The target is a response regulator from Enterobacterales, or possibly one domain of it. The site spans a strand edge, neighbouring helices and a loop, and mixes hydrophobic with charged side chains.

Target sequence: MNKALVGKKILIIDDEVVFRTMLTEYFSHEKACVYATDNGSQALLLLEEGLRPDLILCDIRMPVMNGPTFLCHLEQRHWSFPCYCYFMY

Starting binder, a nanobody numbered sequentially along its chain: QVQLQESGGGLVQPGGSLRLSCAASGSLSNIFSEGWYRQTPGNQRELVATISDDGNTVYADSLKGRFTISRENAENTVYLQMNSLKPEDTAIYYCKYADRKSPSDYTYYWGQGTQVTVSS

In silico complex, binder last:
Amino acid sequence: MNKALVGKKILIIDDEVVFRTMLTEYFSHEKACVYATDNGSQALLLLEEGLRPDLILCDIRMPVMNGPTFLCHLEQRHWSFPCYCYFMY
Amino acid sequence: QVQLQESGGGLVQPGGSLRLSCAASGSLSNIFSEGWYRQTPGNQRELVATISDDGNTVYADSLKGRFTISRENAENTVYLQMNSLKPEDTAIYYCKYADRKSPSDYTYYWGQGTQVTVSS
Repeated sequence: MNKALVGKKILIIDDEVVFRTMLTEYFSHEKACVYATDNGSQALLLLEEGLRPDLILCDIRMPVMNGPTFLCHLEQRHWSFPCYCYFMY
Repeated sequence: QVQLQESGGGLVQPGGSLRLSCAASGSLSNIFSEGWYRQTPGNQRELVATISDDGNTVYADSLKGRFTISRENAENTVYLQMNSLKPEDTAIYYCKYADRKSPSDYTYYWGQGTQVTVSS
């Protein structure tokens, strides 16, 4: 168990239910507080509503708003959340 | 069912102060943000202030320094202290709670609105 994750807010952005569920279960098992969304637009809404994640995990390929477009929105708003984009088939 | 009870609005002279409060009751799970928005006739609802569950606050740029958002966690109550009020602050003020029901289930609750009128 990674104690560095306990109580951390993890925002997951992935349109594939299998991958989103897998990541959610992993981080929940590590006692993180998971916020999972299936597209970048929904993730932006959470951030605009006041969610302040400690880490964002973002799939590169998504239909509504892909990872690179989501990152562009973060930069435009000068939000400096740690964000890692990943690529899964 | 969640209910939001707003109070503290009313009529005040320019330069005056008001404190809005919004208490939430019902089946809340994990509130990650509370906030205040306002709306004038013919305009879209605009952000006034939000406070996140870790205490970070965001204010609309035009309101910086005059308004303060705060939270009482034991009572699920959010407050907006409004100082140095101006006629342009006249609006209906709405509270909003953002609740995380589960890792992928988010619900937003809105109050019914409380009128704030600033006039001499």

All structures and outcomes here are computed predictions, with no experimental check. Each design alters the incumbent, the best binder so far.

Problem: What do T50E in CDR2 and S104F in CDR3 do?

Solution: The design ranks far worse, with no reliable placement on the target. Binder T50 grazed target E49, which a glutamate might repel. Binder S104 rested on target A36, where a ring may not fit. Either could be responsible.

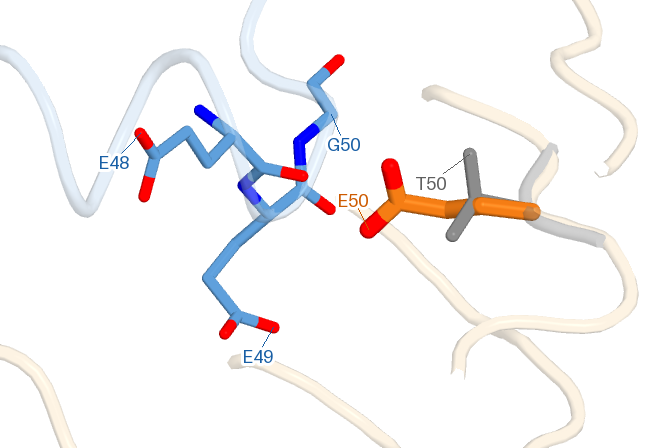
T50E laid onto the earlier pose, with the old side chain gray, the new one orange and target E48, E49 and G50 blue. Each close-up shows one of several predicted models, with close polar atoms joined by dashes; the discussion ignores those that don't recur across predictions.

Problem: How does K96Q in CDR3 fare?

Solution: It is predicted to be very harmful, leaving the pose uncertain. The lysine packed against target E49 and formed a salt bridge with it. Neutral glutamine cannot pair charges, which suggests that this bridge is an anchor.

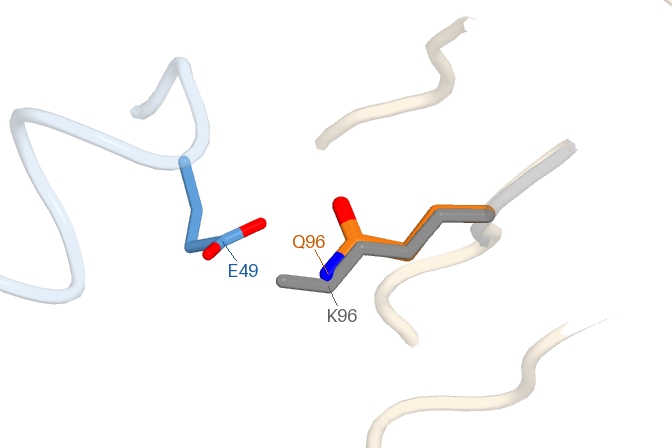
K96Q laid onto the earlier pose near target E49.

Problem: What follows from R100D and P103G in CDR3?

Solution: Predicted binding weakens sharply, and no convincing complex emerges. Binder R100 lay against target C33 and Y35 and hydrogen-bonded to the V34 backbone. Binder P103 touched target T24 and V34 and bonded backbone to backbone with A36. Aspartate's short reach and glycine's flexibility could each loosen this hold.

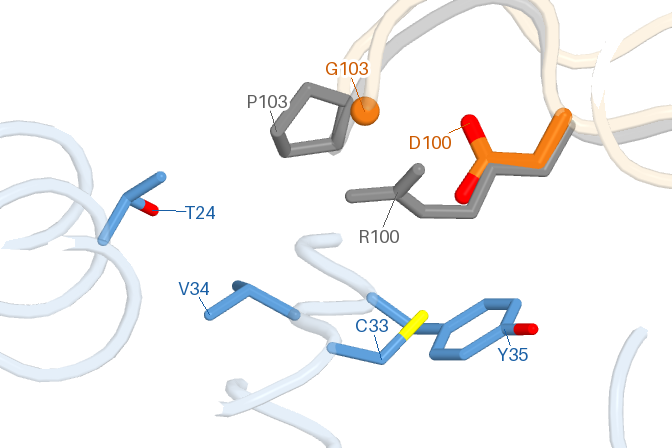
R100D and P103G laid onto the earlier pose near target T24, C33, V34 and Y35.

Problem: What about T50S?

Solution: It is predicted to be harmless but no gain, so the incumbent stays. Serine brushes target E48 and E49, much as threonine brushed E49, and binder N56 now touches target R52. The methyl group seems to matter little.

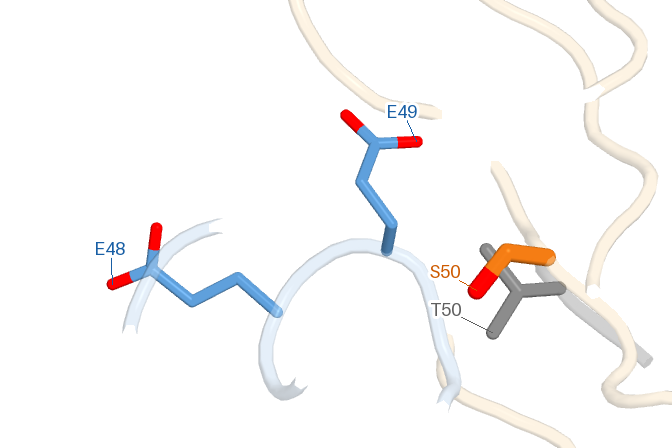
T50S beside target E48 and E49.

Problem: How do P103E and Y106R in CDR3 compare with the incumbent?

Solution: They rank far worse and yield no dependable pose. Binder Y106 packed on target Y35 and L46 and hydrogen-bonded to the A36 backbone. Both changes put charges against largely nonpolar surfaces, a plausible cost in either place.

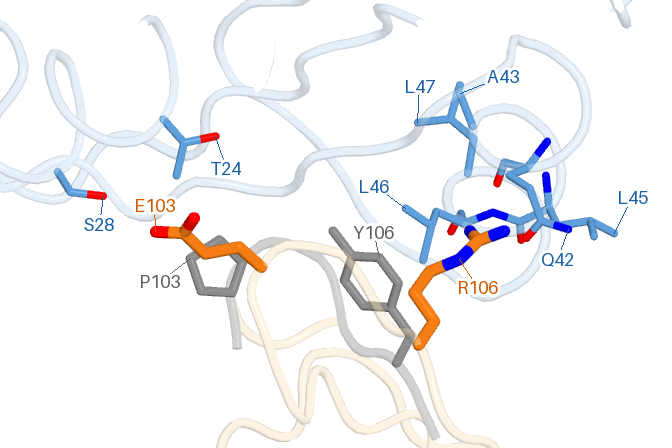
P103E and Y106R laid onto the earlier pose near target T24, S28, Q42 and L46.

Problem: What does Y106D do?

Solution: It is predicted to weaken binding greatly, with the binder's position unresolved. Short, charged aspartate probably cannot replace the ring's cover over target Y35 and L46.

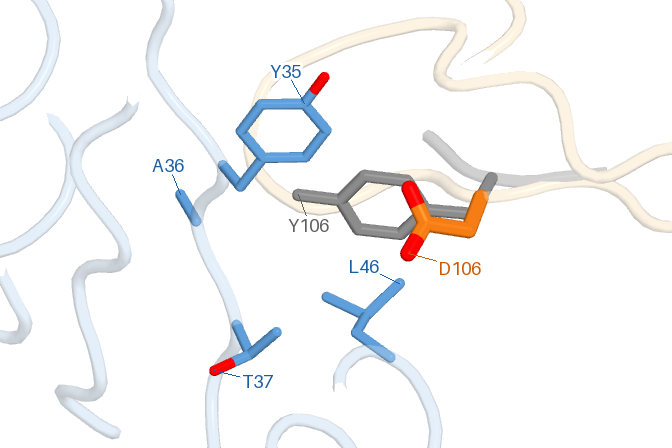
Y106D laid onto the earlier pose near target Y35, A36, T37 and L46.

Problem: What comes of F32M in CDR1 with V58R in CDR2?

Solution: The ranking hardly moves, and the incumbent stays. Methionine keeps phenylalanine's contacts with target Y35 and L46 but loses L51. Where valine only grazed target R52, arginine reaches target W79 and the L47 backbone, yet sits near R52's like charge. Binder S33 also loses its hydrogen bond to the target E49 backbone. Gains and losses may cancel.

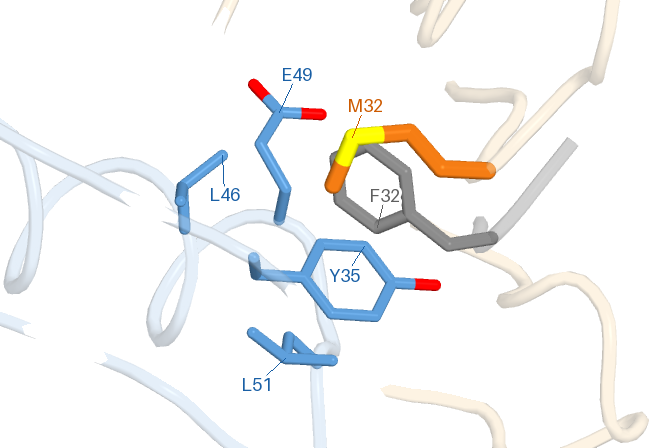
F32M beside target Y35, L46, E49 and L51.

Problem: How does S33K in CDR1 fare with P103L?

Solution: The pair is predicted to be very harmful, and no trustworthy pose remains. Binder S33 sat against target G50 and bonded to the E49 backbone, where lysine may be too long. Leucine gives up proline's rigidity beside the target strand. Their effects cannot be separated.

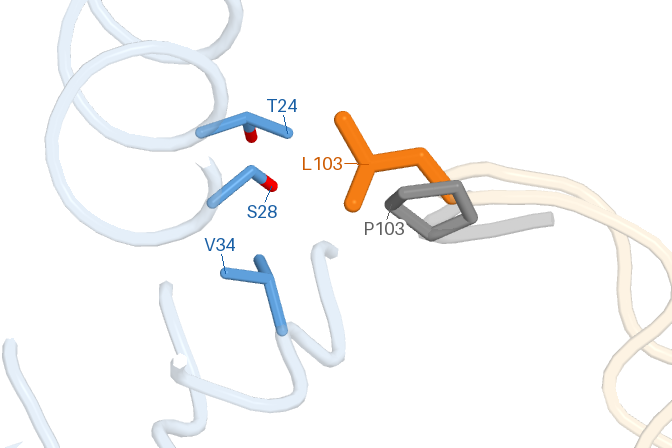
P103L laid onto the earlier pose near target T24, S28 and V34.

Problem: What happens with S33Y and K96N?

Solution: This design ranks far worse, without a settled docking position. Asparagine removes the charge that paired with target E49, which could suffice, judging by K96Q. Tyrosine may also crowd target G50.

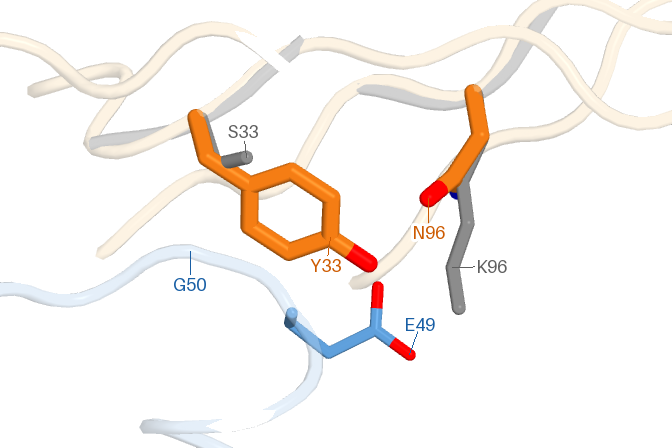
S33Y and K96N laid onto the earlier pose near target E49 and G50.

Problem: What is the effect of N30F in CDR1?

Solution: Predicted binding is essentially unchanged, so the incumbent stays. Like asparagine, phenylalanine only skims target C33 and Y35, apparently too far out to bury useful surface.

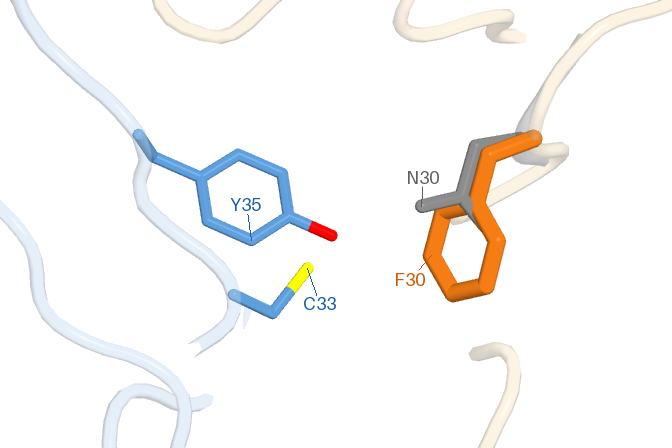
N30F beside target C33 and Y35.

Problem: What about Y106F?

Solution: It is predicted to strengthen binding and becomes the incumbent. The ring still packs on target Y35 and L46, while the hydrogen bond to the A36 backbone disappears. That bond may not have repaid the cost of taking tyrosine's hydroxyl out of water.

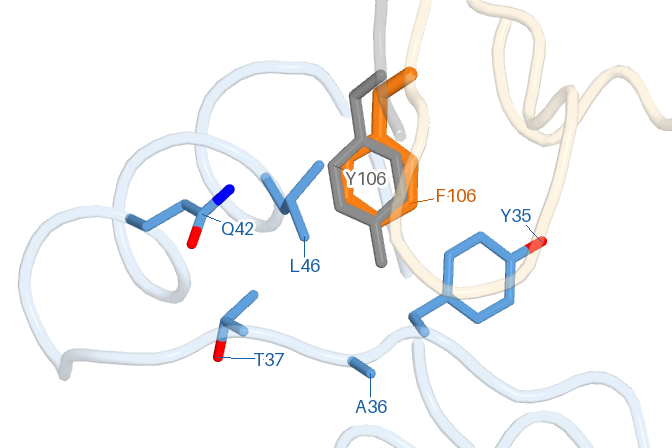
Y106F beside target Y35, A36, T37, Q42 and L46.

Problem: How do D54E in CDR2 and F106Y fare?

Solution: They rank worse. Glutamate keeps aspartate's salt bridge to target K9 and adds packing there, and tyrosine regains its bond to target A36. Binder S33 loses touch with target G50. Undoing the helpful Y106F could explain the drop, so D54E's own effect is unknown.

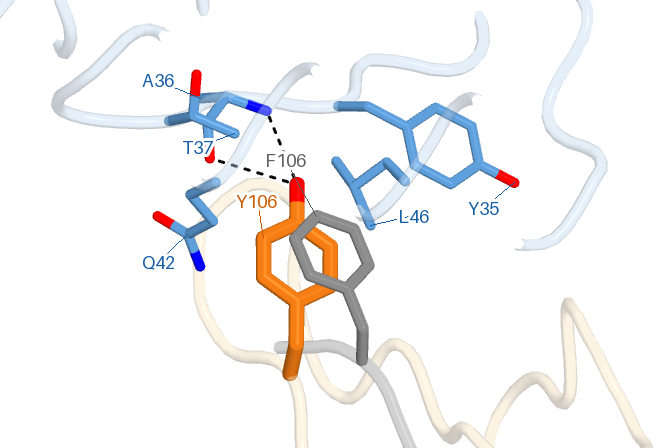
F106Y beside target Y35, A36, T37, Q42 and L46.

Problem: What do N30G and F32I do?

Solution: They are predicted to be harmless, though the incumbent is not displaced. Glycine gives up asparagine's faint contacts, and isoleucine holds target Y35 and L51 but not L46. Binder position 32 seems to accept several hydrophobic shapes.

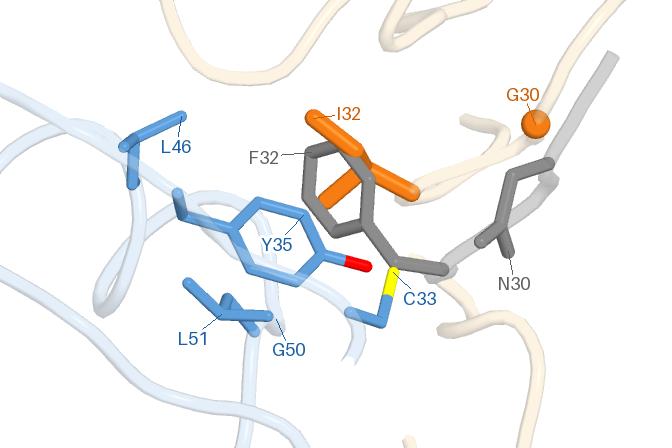
N30G and F32I beside target C33, Y35, L46, G50 and L51.

Problem: What results from S52R in CDR2 and Y108S in CDR3?

Solution: Binding is predicted to weaken. Binder position 52 trades contact with target R52 for packing on E49 and a hydrogen bond to the G50 backbone. Binder position 108 stops packing on target E49 and bonds to Q42. Binder D54 loses its salt bridge to target K9. The new bonds apparently fail to offset the losses.

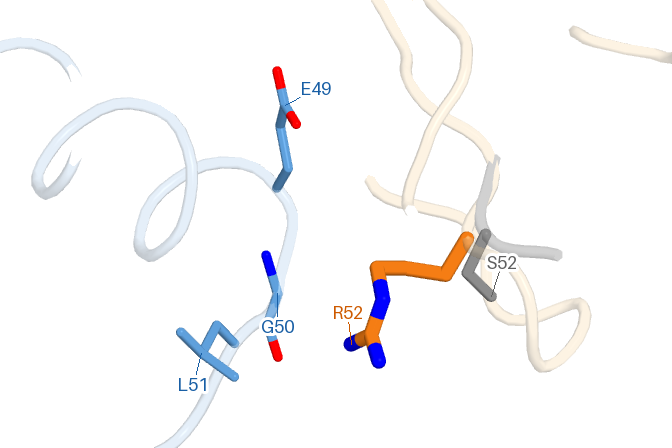
S52R near target E49, G50 and L51, with the old binder laid onto the new pose.

Problem: How does P103F fare with F106Y?

Solution: The design ranks worse, though it still docks. Phenylalanine keeps target T24 and the backbone bond to A36, but swaps V34 for S28, so proline is not essential to the pose. Tyrosine again bonds to target A36, and that reversal alone might account for the decline.

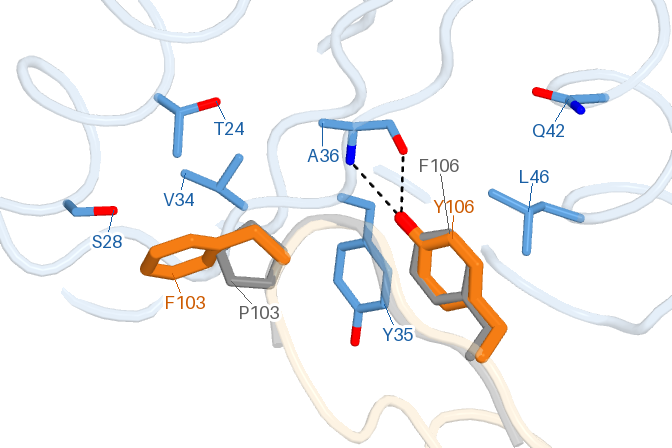
P103F and F106Y beside target T24, S28, V34, Y35, A36 and L46.

Problem: What comes of S33A and Y108R?

Solution: Together they are predicted to be helpful, and both enter the incumbent. Where tyrosine packed on target E49, arginine forms a salt bridge with it and lies against L45. Alanine gives up serine's hydrogen bond and contact with target G50 but packs on E49. Binder T50 gains a bond to the target E48 backbone. The added charge pairing is a plausible cause, though neither change is tested alone.

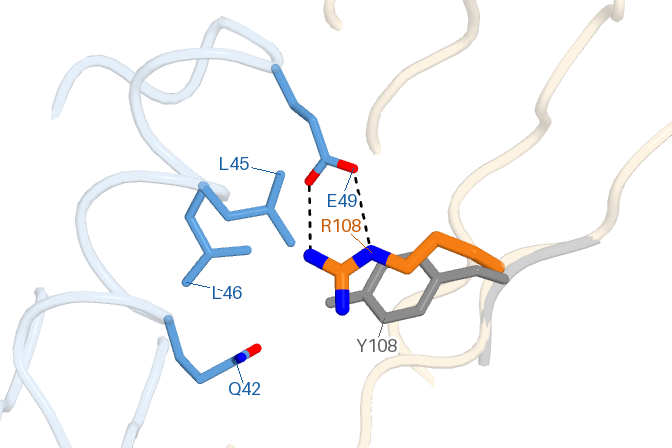
Y108R near target Q42, L45, L46 and E49, with the old binder laid onto the new pose.

Problem: What do A98V and K101L in CDR3 do?

Solution: They rank better and are both kept. Valine packs against target E49, which alanine only grazed. Neither residue at binder position 101 makes lasting target contact, so contacts do not explain any part it plays. Binder F32 regains target L51, while binder D53 loses its salt bridge to target K9. Closer packing may drive the gain, but the credit cannot be divided.

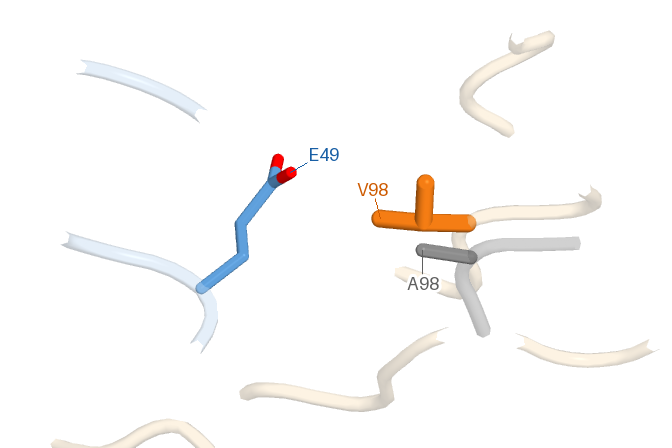
A98V beside target E49.

The best design overall carries S33A, A98V, K101L, Y106F and Y108R. It ranks far better than the start, and its predicted interface is moderately confident.

Final sequence: QVQLQESGGGLVQPGGSLRLSCAASGSLSNIFAEGWYRQTPGNQRELVATISDDGNTVYADSLKGRFTISRENAENTVYLQMNSLKPEDTAIYYCKYVDRLSPSDFTRYWGQGTQVTVSS

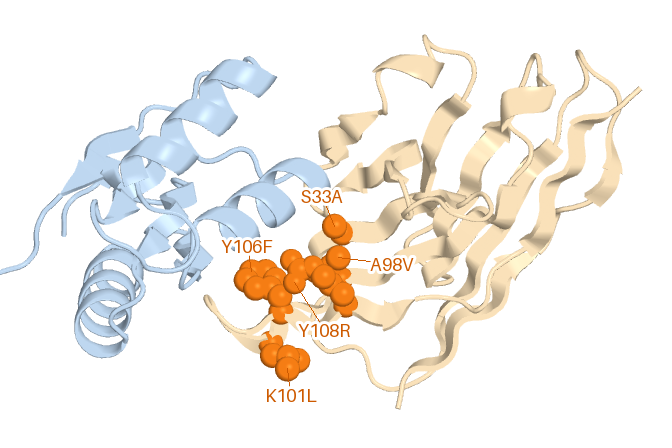
The final complex, with the target pale blue, the binder pale orange and the changed side chains as orange spheres.

The predictions favor a binder that surrounds target E49, with positive charges at binder positions 96 and 108 and compact side chains at 33 and 98. Over target Y35 and L46, they favor phenylalanine at binder position 106, ahead of tyrosine and far ahead of aspartate, with a hydrophobic neighbour at 32. The best design also keeps binder R100 and P103 along the target strand from V34 to A36, a small hydroxyl-bearing residue at binder position 50, and binder D54 paired with target K9. Binder position 30 appears tolerant.

The clearest things to avoid are neutralizing binder K96 and replacing the ring at 106 with a charge. Bulk at binder positions 33 or 104, acid at 50 or 100, and replacing P103 also look risky, though each is seen only alongside another change.